A lysine in a loop just past the end of a helix offers both a charge and a long carbon stem at this site, close to a patch of leucines and phenylalanines. The target is a bacterial protein of the glyoxalase/bleomycin resistance protein/dioxygenase superfamily, and its partner is a helical minibinder of 83 residues. All structures and binding outcomes here are computed predictions, not assay results.

Target sequence: MSLTRPPHAGMRHVALNVLDLALVESFYVDLLGFNVEWRPDQENVYLCSGVDNLALHVVENTGDKAQVLAHTGIIVDEIEHVDAWYNFLLENKVKMAAAPRTHRDGARSFYCHDPEGTVVQVLYHPPLSKG

Starting binder: GPPLASEEENEAFDRQVSRLAGQGRYREAVEEINARAEALAAAAGKSSRRAQFAVMSKASREIVREYYRHNREENESRQGRRQ

Co-folded model of the target and the binder:
């Protein structure tokens, strides 16, 4: 007897292991505009910016067993917002991993680092960016 | 070049950036913090942001956090949320 594929609502949750919760939380909340959705205890927080959820979990060591995560991504709905975000984060002394580039299909993005080095992409990407 | 930072040099740096932050000069303090973290990581042969974070003092991390909070509060005030 074969099973029917159950439904899902897409990839909407990412969890990061962090060493300094207060600093990393401030990056996502105070600079990127996330809100605290739930704080179950002193070592964990769940953030959101709409239909998403970003968990930060305190660990003692991120070591060589580090995540194989290449990056996370934040979608913007206007191509001009890519450059606006780049300039805003640069003014706030955020470290950049790559300057804005436009791909031939019209996608435009840049990459920055959160305070602990996690790579965050900010991108305009059709069809995801068609609000 | 000179050796990696001594405890005395670390304490003097923390006092300098704390002084800048106390005067409201957060941007300058964060610029100095980033430059020092880059230099210390480079002295150990590393260039990643994770390595730069690893050499940041607690005082430096708190100042960067205060800088982010200060910018959010100013942005919200300029958008007229308090009028």

Each trial mutates the incumbent, the best binder so far, and is judged against it.

## Trial 1

Would R27A/F53Y/Y68L make the binder hold on more firmly? R27 forms a salt bridge with target E91, F53 lies against target L19, D20, L23 and E116, and Y68 covers target L23, S26, F27 and L31.

No, the predicted hold is weaker, and no reliable pose emerges. Lost packing or charge pairing could be responsible, but the mutations cannot be separated.

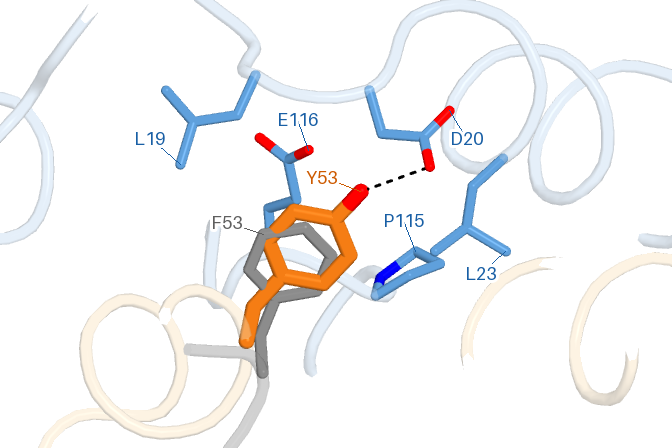
F53Y near target L19, D20, L23 and E116, with the old side chain gray, the new one orange and target residues blue. These views use one predicted model apiece and draw its polar contacts as dashes; some don't hold up in repeat predictions, and the text doesn't count them.

## Trial 2

What should we anticipate from F53L/K58P/S60Q? F53 sits by target L19 and L23, while binder K58 and S60 make no lasting contact.

A predicted decline, with the binder's placement uncertain. Leucine may fill the ring's space poorly, and proline may disrupt the binder's fourth helix.

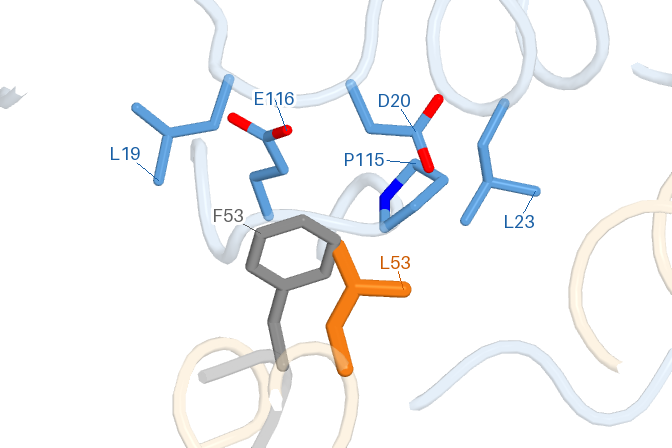
F53L beside target L19, D20, L23, P115 and E116.

## Trial 3

Is R27I/E31Q/R65Y a help, a hindrance or neither? R27 and E31 pair with target E91 and K93 respectively, and R65 rests on target A22 and S26.

A hindrance, by prediction. There is no dependable structure to inspect, though losing the charges behind those salt bridges is a plausible cost.

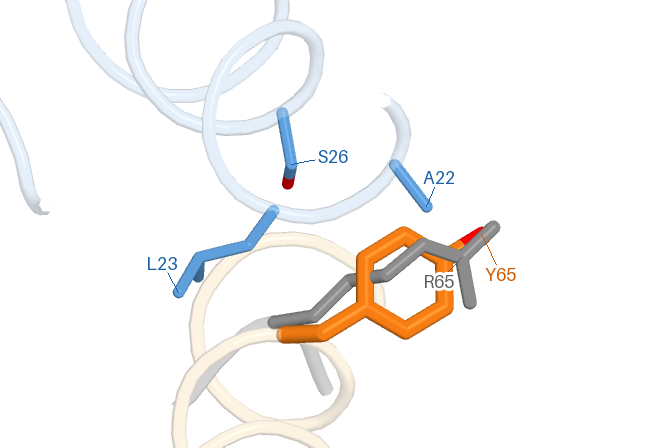
R65Y with target A22, L23 and S26.

## Trial 4

Does R72H tighten the grip? R72 leans on target D30 and forms a salt bridge with it.

No, the modelled grip is about as firm as before, and the incumbent stays. Histidine still touches D30, but the bridge disappears, as does binder R69's contact there. This charge pair seems to contribute little.

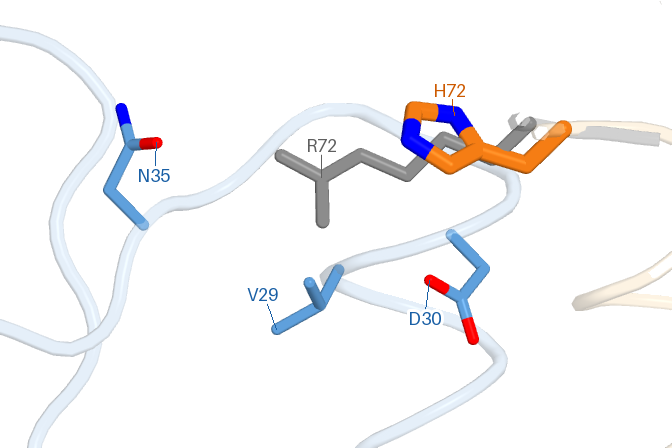
R72H near target V29, D30 and N35.

## Trial 5

What follows from F53I alone, replacing the ring that meets target L19, D20, L23 and E116?

Predicted binding declines, and the complex has no trustworthy pose. Isoleucine is also hydrophobic, so the ring's size or flat shape probably matters.

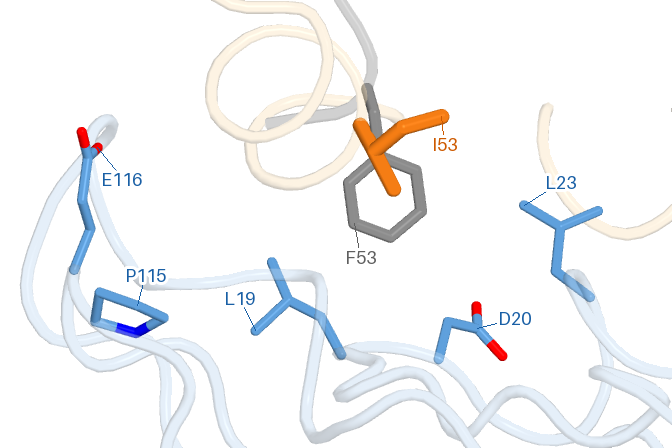
F53I among target L19, D20, L23, P115 and E116.

## Trial 6

What is the verdict on R49K/Y68A/R69K? R49 lies along target K95, H113 and G117 and hydrogen-bonds to the P115 backbone. Y68 covers the patch around target F27, and R69 touches target D30.

A computed hindrance, with no clear binding arrangement. Both lysines preserve charge, so losing the tyrosine ring is the natural suspect, although it is not tested alone here.

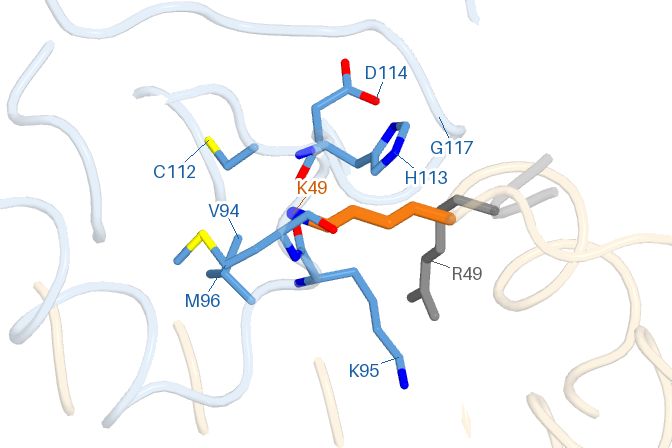
R49K, laid onto the earlier design's pose, near target K95, H113 and G117.

## Trial 7

Would the binder cling more tightly with E38Y/R50K/R65W? E38 pairs with target K95, R50 hydrogen-bonds to target T62 and the E116 backbone, and R65 meets target A22 and S26.

No, it is expected to cling less tightly, and its position is unresolved. Tyrosine cannot keep the salt bridge and lysine may miss arginine's hydrogen bonds, but no single mutation can be blamed.

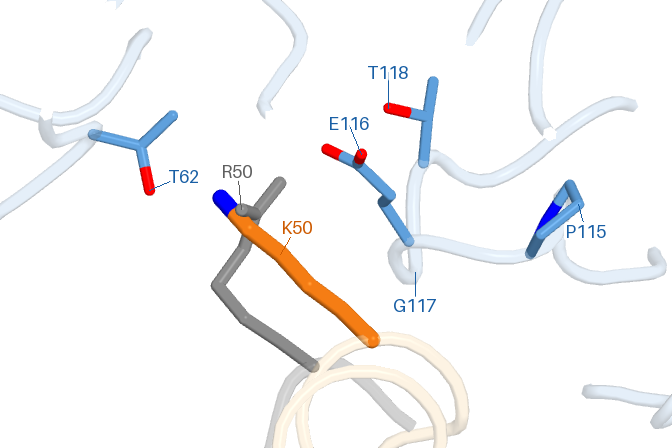
R50K, overlaid on the earlier design's pose, with target T62, P115 and E116.

## Trial 8

What outcome would you expect from V30N/E31D/R49V? V30 and E31 press against target K93, E31 also forming a salt bridge. R49 contacts target K95, H113, G117 and the P115 backbone.

A large predicted improvement, making this the incumbent. Binder D31 keeps the bridge, N30 only grazes K93, and V49 retains the packing without the hydrogen bond. Binder R50 gains contacts with target G63, K65 and A66, while backbone bonds to target E91 and K93 lapse. The smaller valine may let R50 settle against that loop, but the credit belongs to the set.

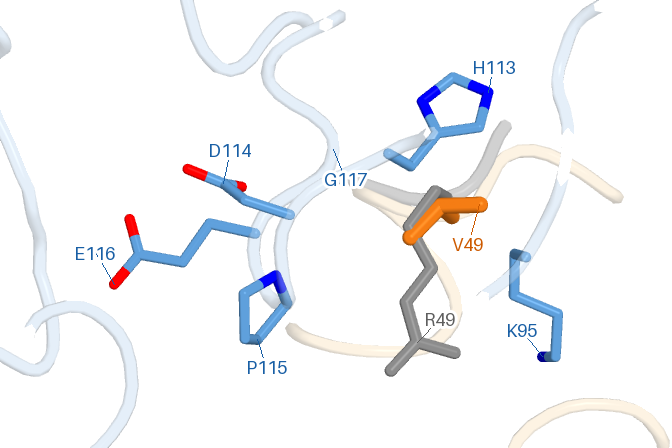
R49V beside target K95, H113, P115 and G117.

## Trial 9

Does Y67L help or hinder? In the incumbent, Y67 rests against target N92.

It helps in the prediction and is carried forward. Leucine reaches both N92 and K93 on the target. Binder R27 trades its salt bridge with target E91 for a hydrogen bond to N92, and both R27 and binder N30 close in on K93. A smaller side chain may let this corner fit more snugly.

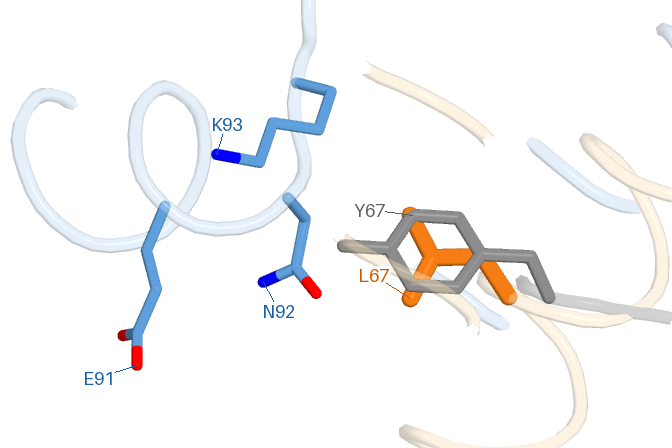
Y67L with target E91, N92 and K93.

## Trial 10

Is the hold firmer with N34F? N34 hydrogen-bonds to the backbone of target K93 and touches target K95.

No, the computed hold is far weaker. Phenylalanine contacts both lysines but cannot make the backbone bond. Hydrogen bonds from binder R27 to target N92 and binder Q52 to target K95 also vanish, suggesting a disturbed polar network.

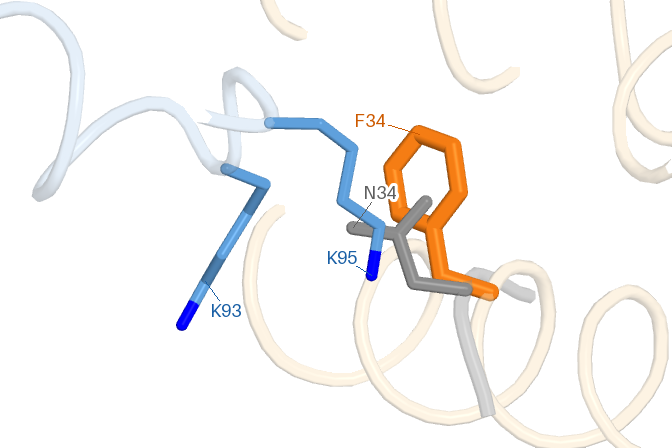
N34F next to target K93 and K95.

## Trial 11

What happens with N34L, which puts leucine in place of the amide bonded to target K93's backbone?

A steep decline in predicted binding. Leucine touches target K93 and K95, yet the same hydrogen bonds go as with phenylalanine. Since leucine is close to asparagine in size, lost polarity explains both results better than bulk does.

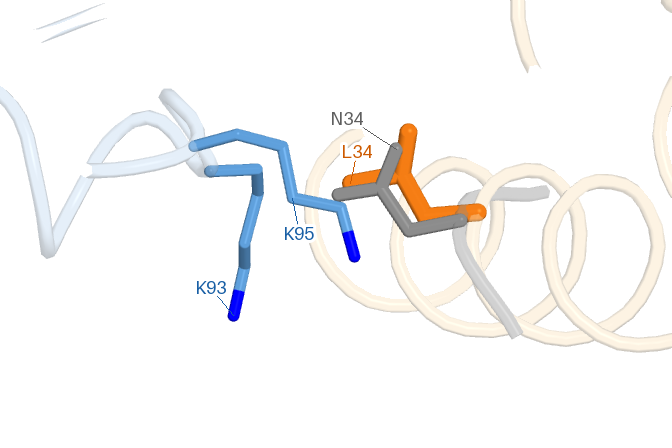
N34L next to target K93 and K95.

## Trial 12

How should N71V be judged? N71 touches target F88 and hydrogen-bonds to target N92.

As a predicted help, and it joins the incumbent. Valine gives up the hydrogen bond and nestles among target L31, F88 and N92. This largely nonpolar spot appears to reward a compact hydrophobic group more than an amide.

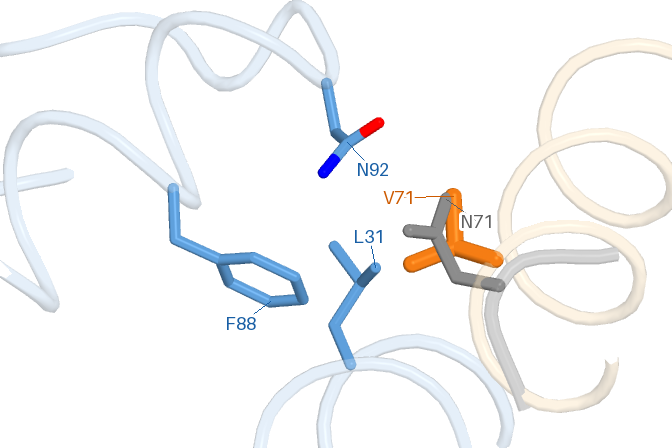
N71V among target L31, F88 and N92.

## Trial 13

Would Y68V secure the target more firmly? Y68 now spans target S26, F27, L31 and P115.

No, much less firmly, as modelled. Valine touches target S26, D30 and L31 but loses F27 and P115. It is probably too short to cross from the target's helix to the neighbouring loop as the ring does.

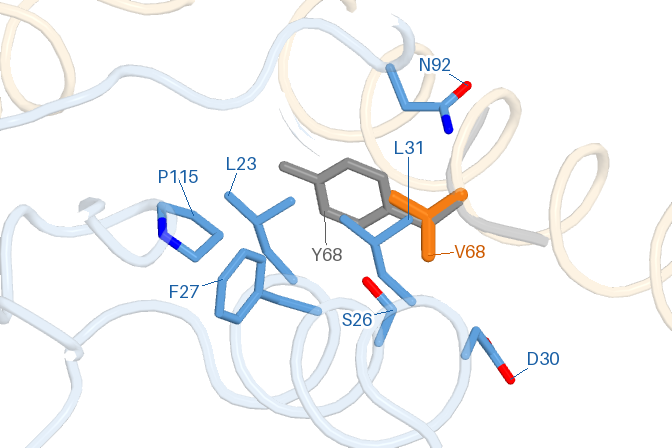
Y68V with target S26, F27, D30, L31 and P115.

## Trial 14

What might we expect of S48Y? S48 sits in a binder loop and has no consistent target partner.

A decline in computed binding. Tyrosine reaches target D64, while binder Y68 loses touch with target P115. The new peripheral contact may come at the price of a more useful one.

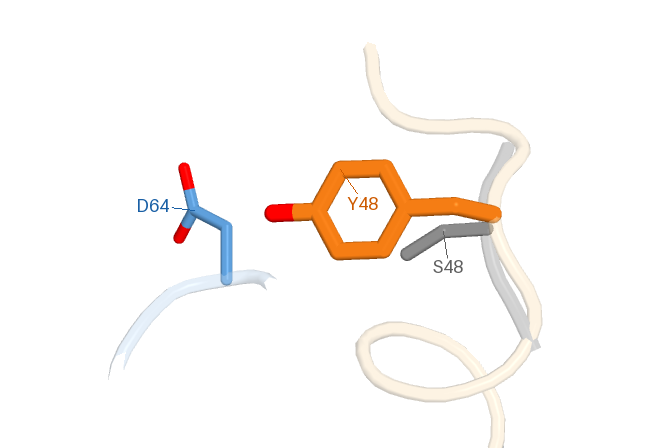
S48Y near target D64.

## Trial 15

Is V71L a benefit, a drawback or neither? V71 fits against target L31, F88 and N92.

A predicted drawback. Leucine loses F88, and binder N30, D31 and N34 each lose an interaction with target K93. The longer side chain may fit poorly and nudge the binder's second helix out of place.

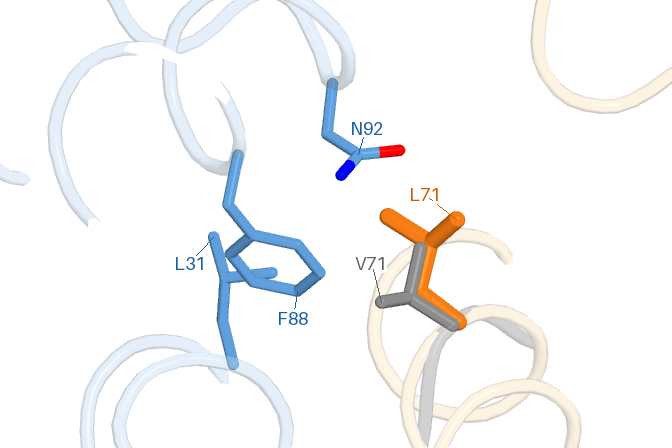
V71L beside target L31, F88 and N92.

## Trial 16

Does Y68S/V71N/R72L give a stronger grip? Y68 reaches from target F27 to P115, V71 sits by target L31 and F88, and R72 pairs with target D30.

No, the predicted grip is far weaker, with no credible pose. Earlier single mutations point to shrinking Y68 and reverting V71 as likely costs, while leucine's effect at binder position 72 is unknown.

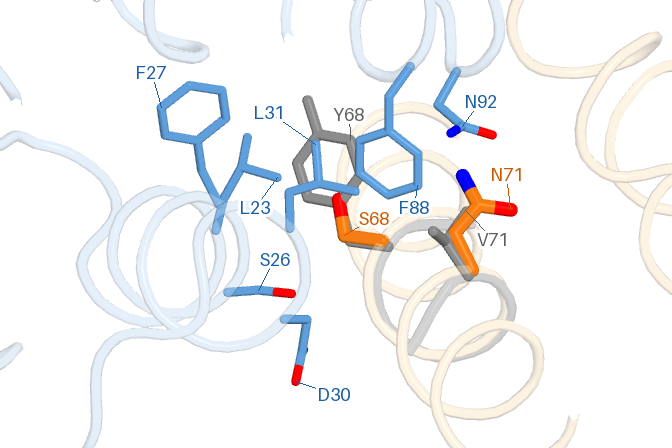
Y68S/V71N, placed on the earlier design's pose, near target F27, L31, F88 and N92.

## Trial 17

What does F53I bring in the present incumbent, where F53 still meets target L19, D20, L23 and E116?

A large predicted decline. Isoleucine touches only target P115 and E116, and binder R61 loses its salt bridge to target D20. Packing on target K95 and G117 also thins. The ring seems to seat the surrounding interface as well as fill its own niche.

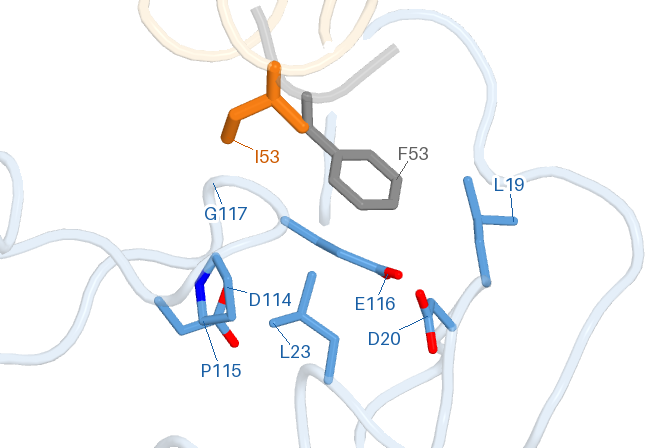
F53I with target L19, D20, L23, P115 and E116.

## Trial 18

Is S48N a help or a hindrance, at a loop serine with no stable target contact?

Neither, really: predicted binding is essentially unchanged, and the incumbent stands. Asparagine merely brushes target D64, probably too lightly to matter.

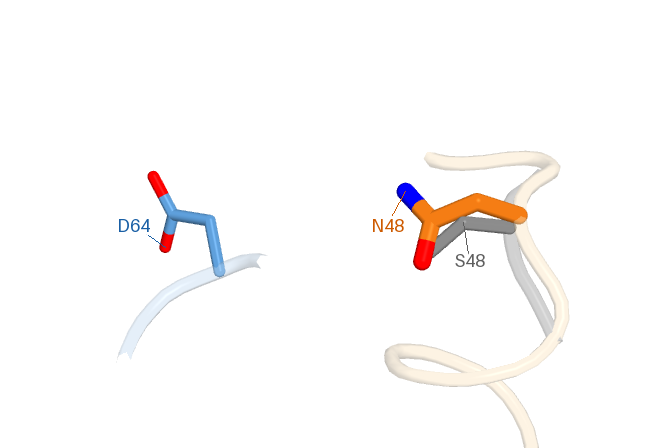
S48N near target D64.

## What does this target want?

The best design carries V30N/E31D/R49V, Y67L and N71V. Its predicted binding is far better than the start's, and its interface is modelled with confidence.

Final binder: GPPLASEEENEAFDRQVSRLAGQGRYREANDEINARAEALAAAAGKSSVRAQFAVMSKASREIVRELYRHVREENESRQGRRQ

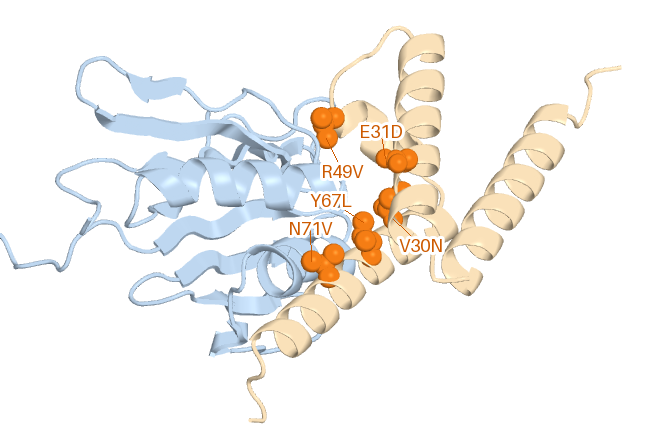
The whole final complex, with the target pale blue, the binder pale orange and side chains that differ from the start as orange spheres.

The predictions favor aromatic anchors at binder positions 53 and 68: phenylalanine against target L19 and L23, and tyrosine across target F27, L31 and P115. Nearby they prefer modest hydrophobic side chains, with leucine at 67 beside target K93 and valine at 71 against target L31 and F88.

Around target K93 and K95 they favor polar partners, above all binder N34 with its backbone hydrogen bond. Binder N30, D31 and V49 are supported only as a group, and the arginine at 50, which engages target T62, K65 and A66, is never changed alone. Binder position 72 tolerates histidine, and 48 tolerates asparagine.

In the binder, the predictions argue against shrinking either anchor, making position 34 hydrophobic, enlarging valine 71 to leucine, or placing a bulky ring at 48.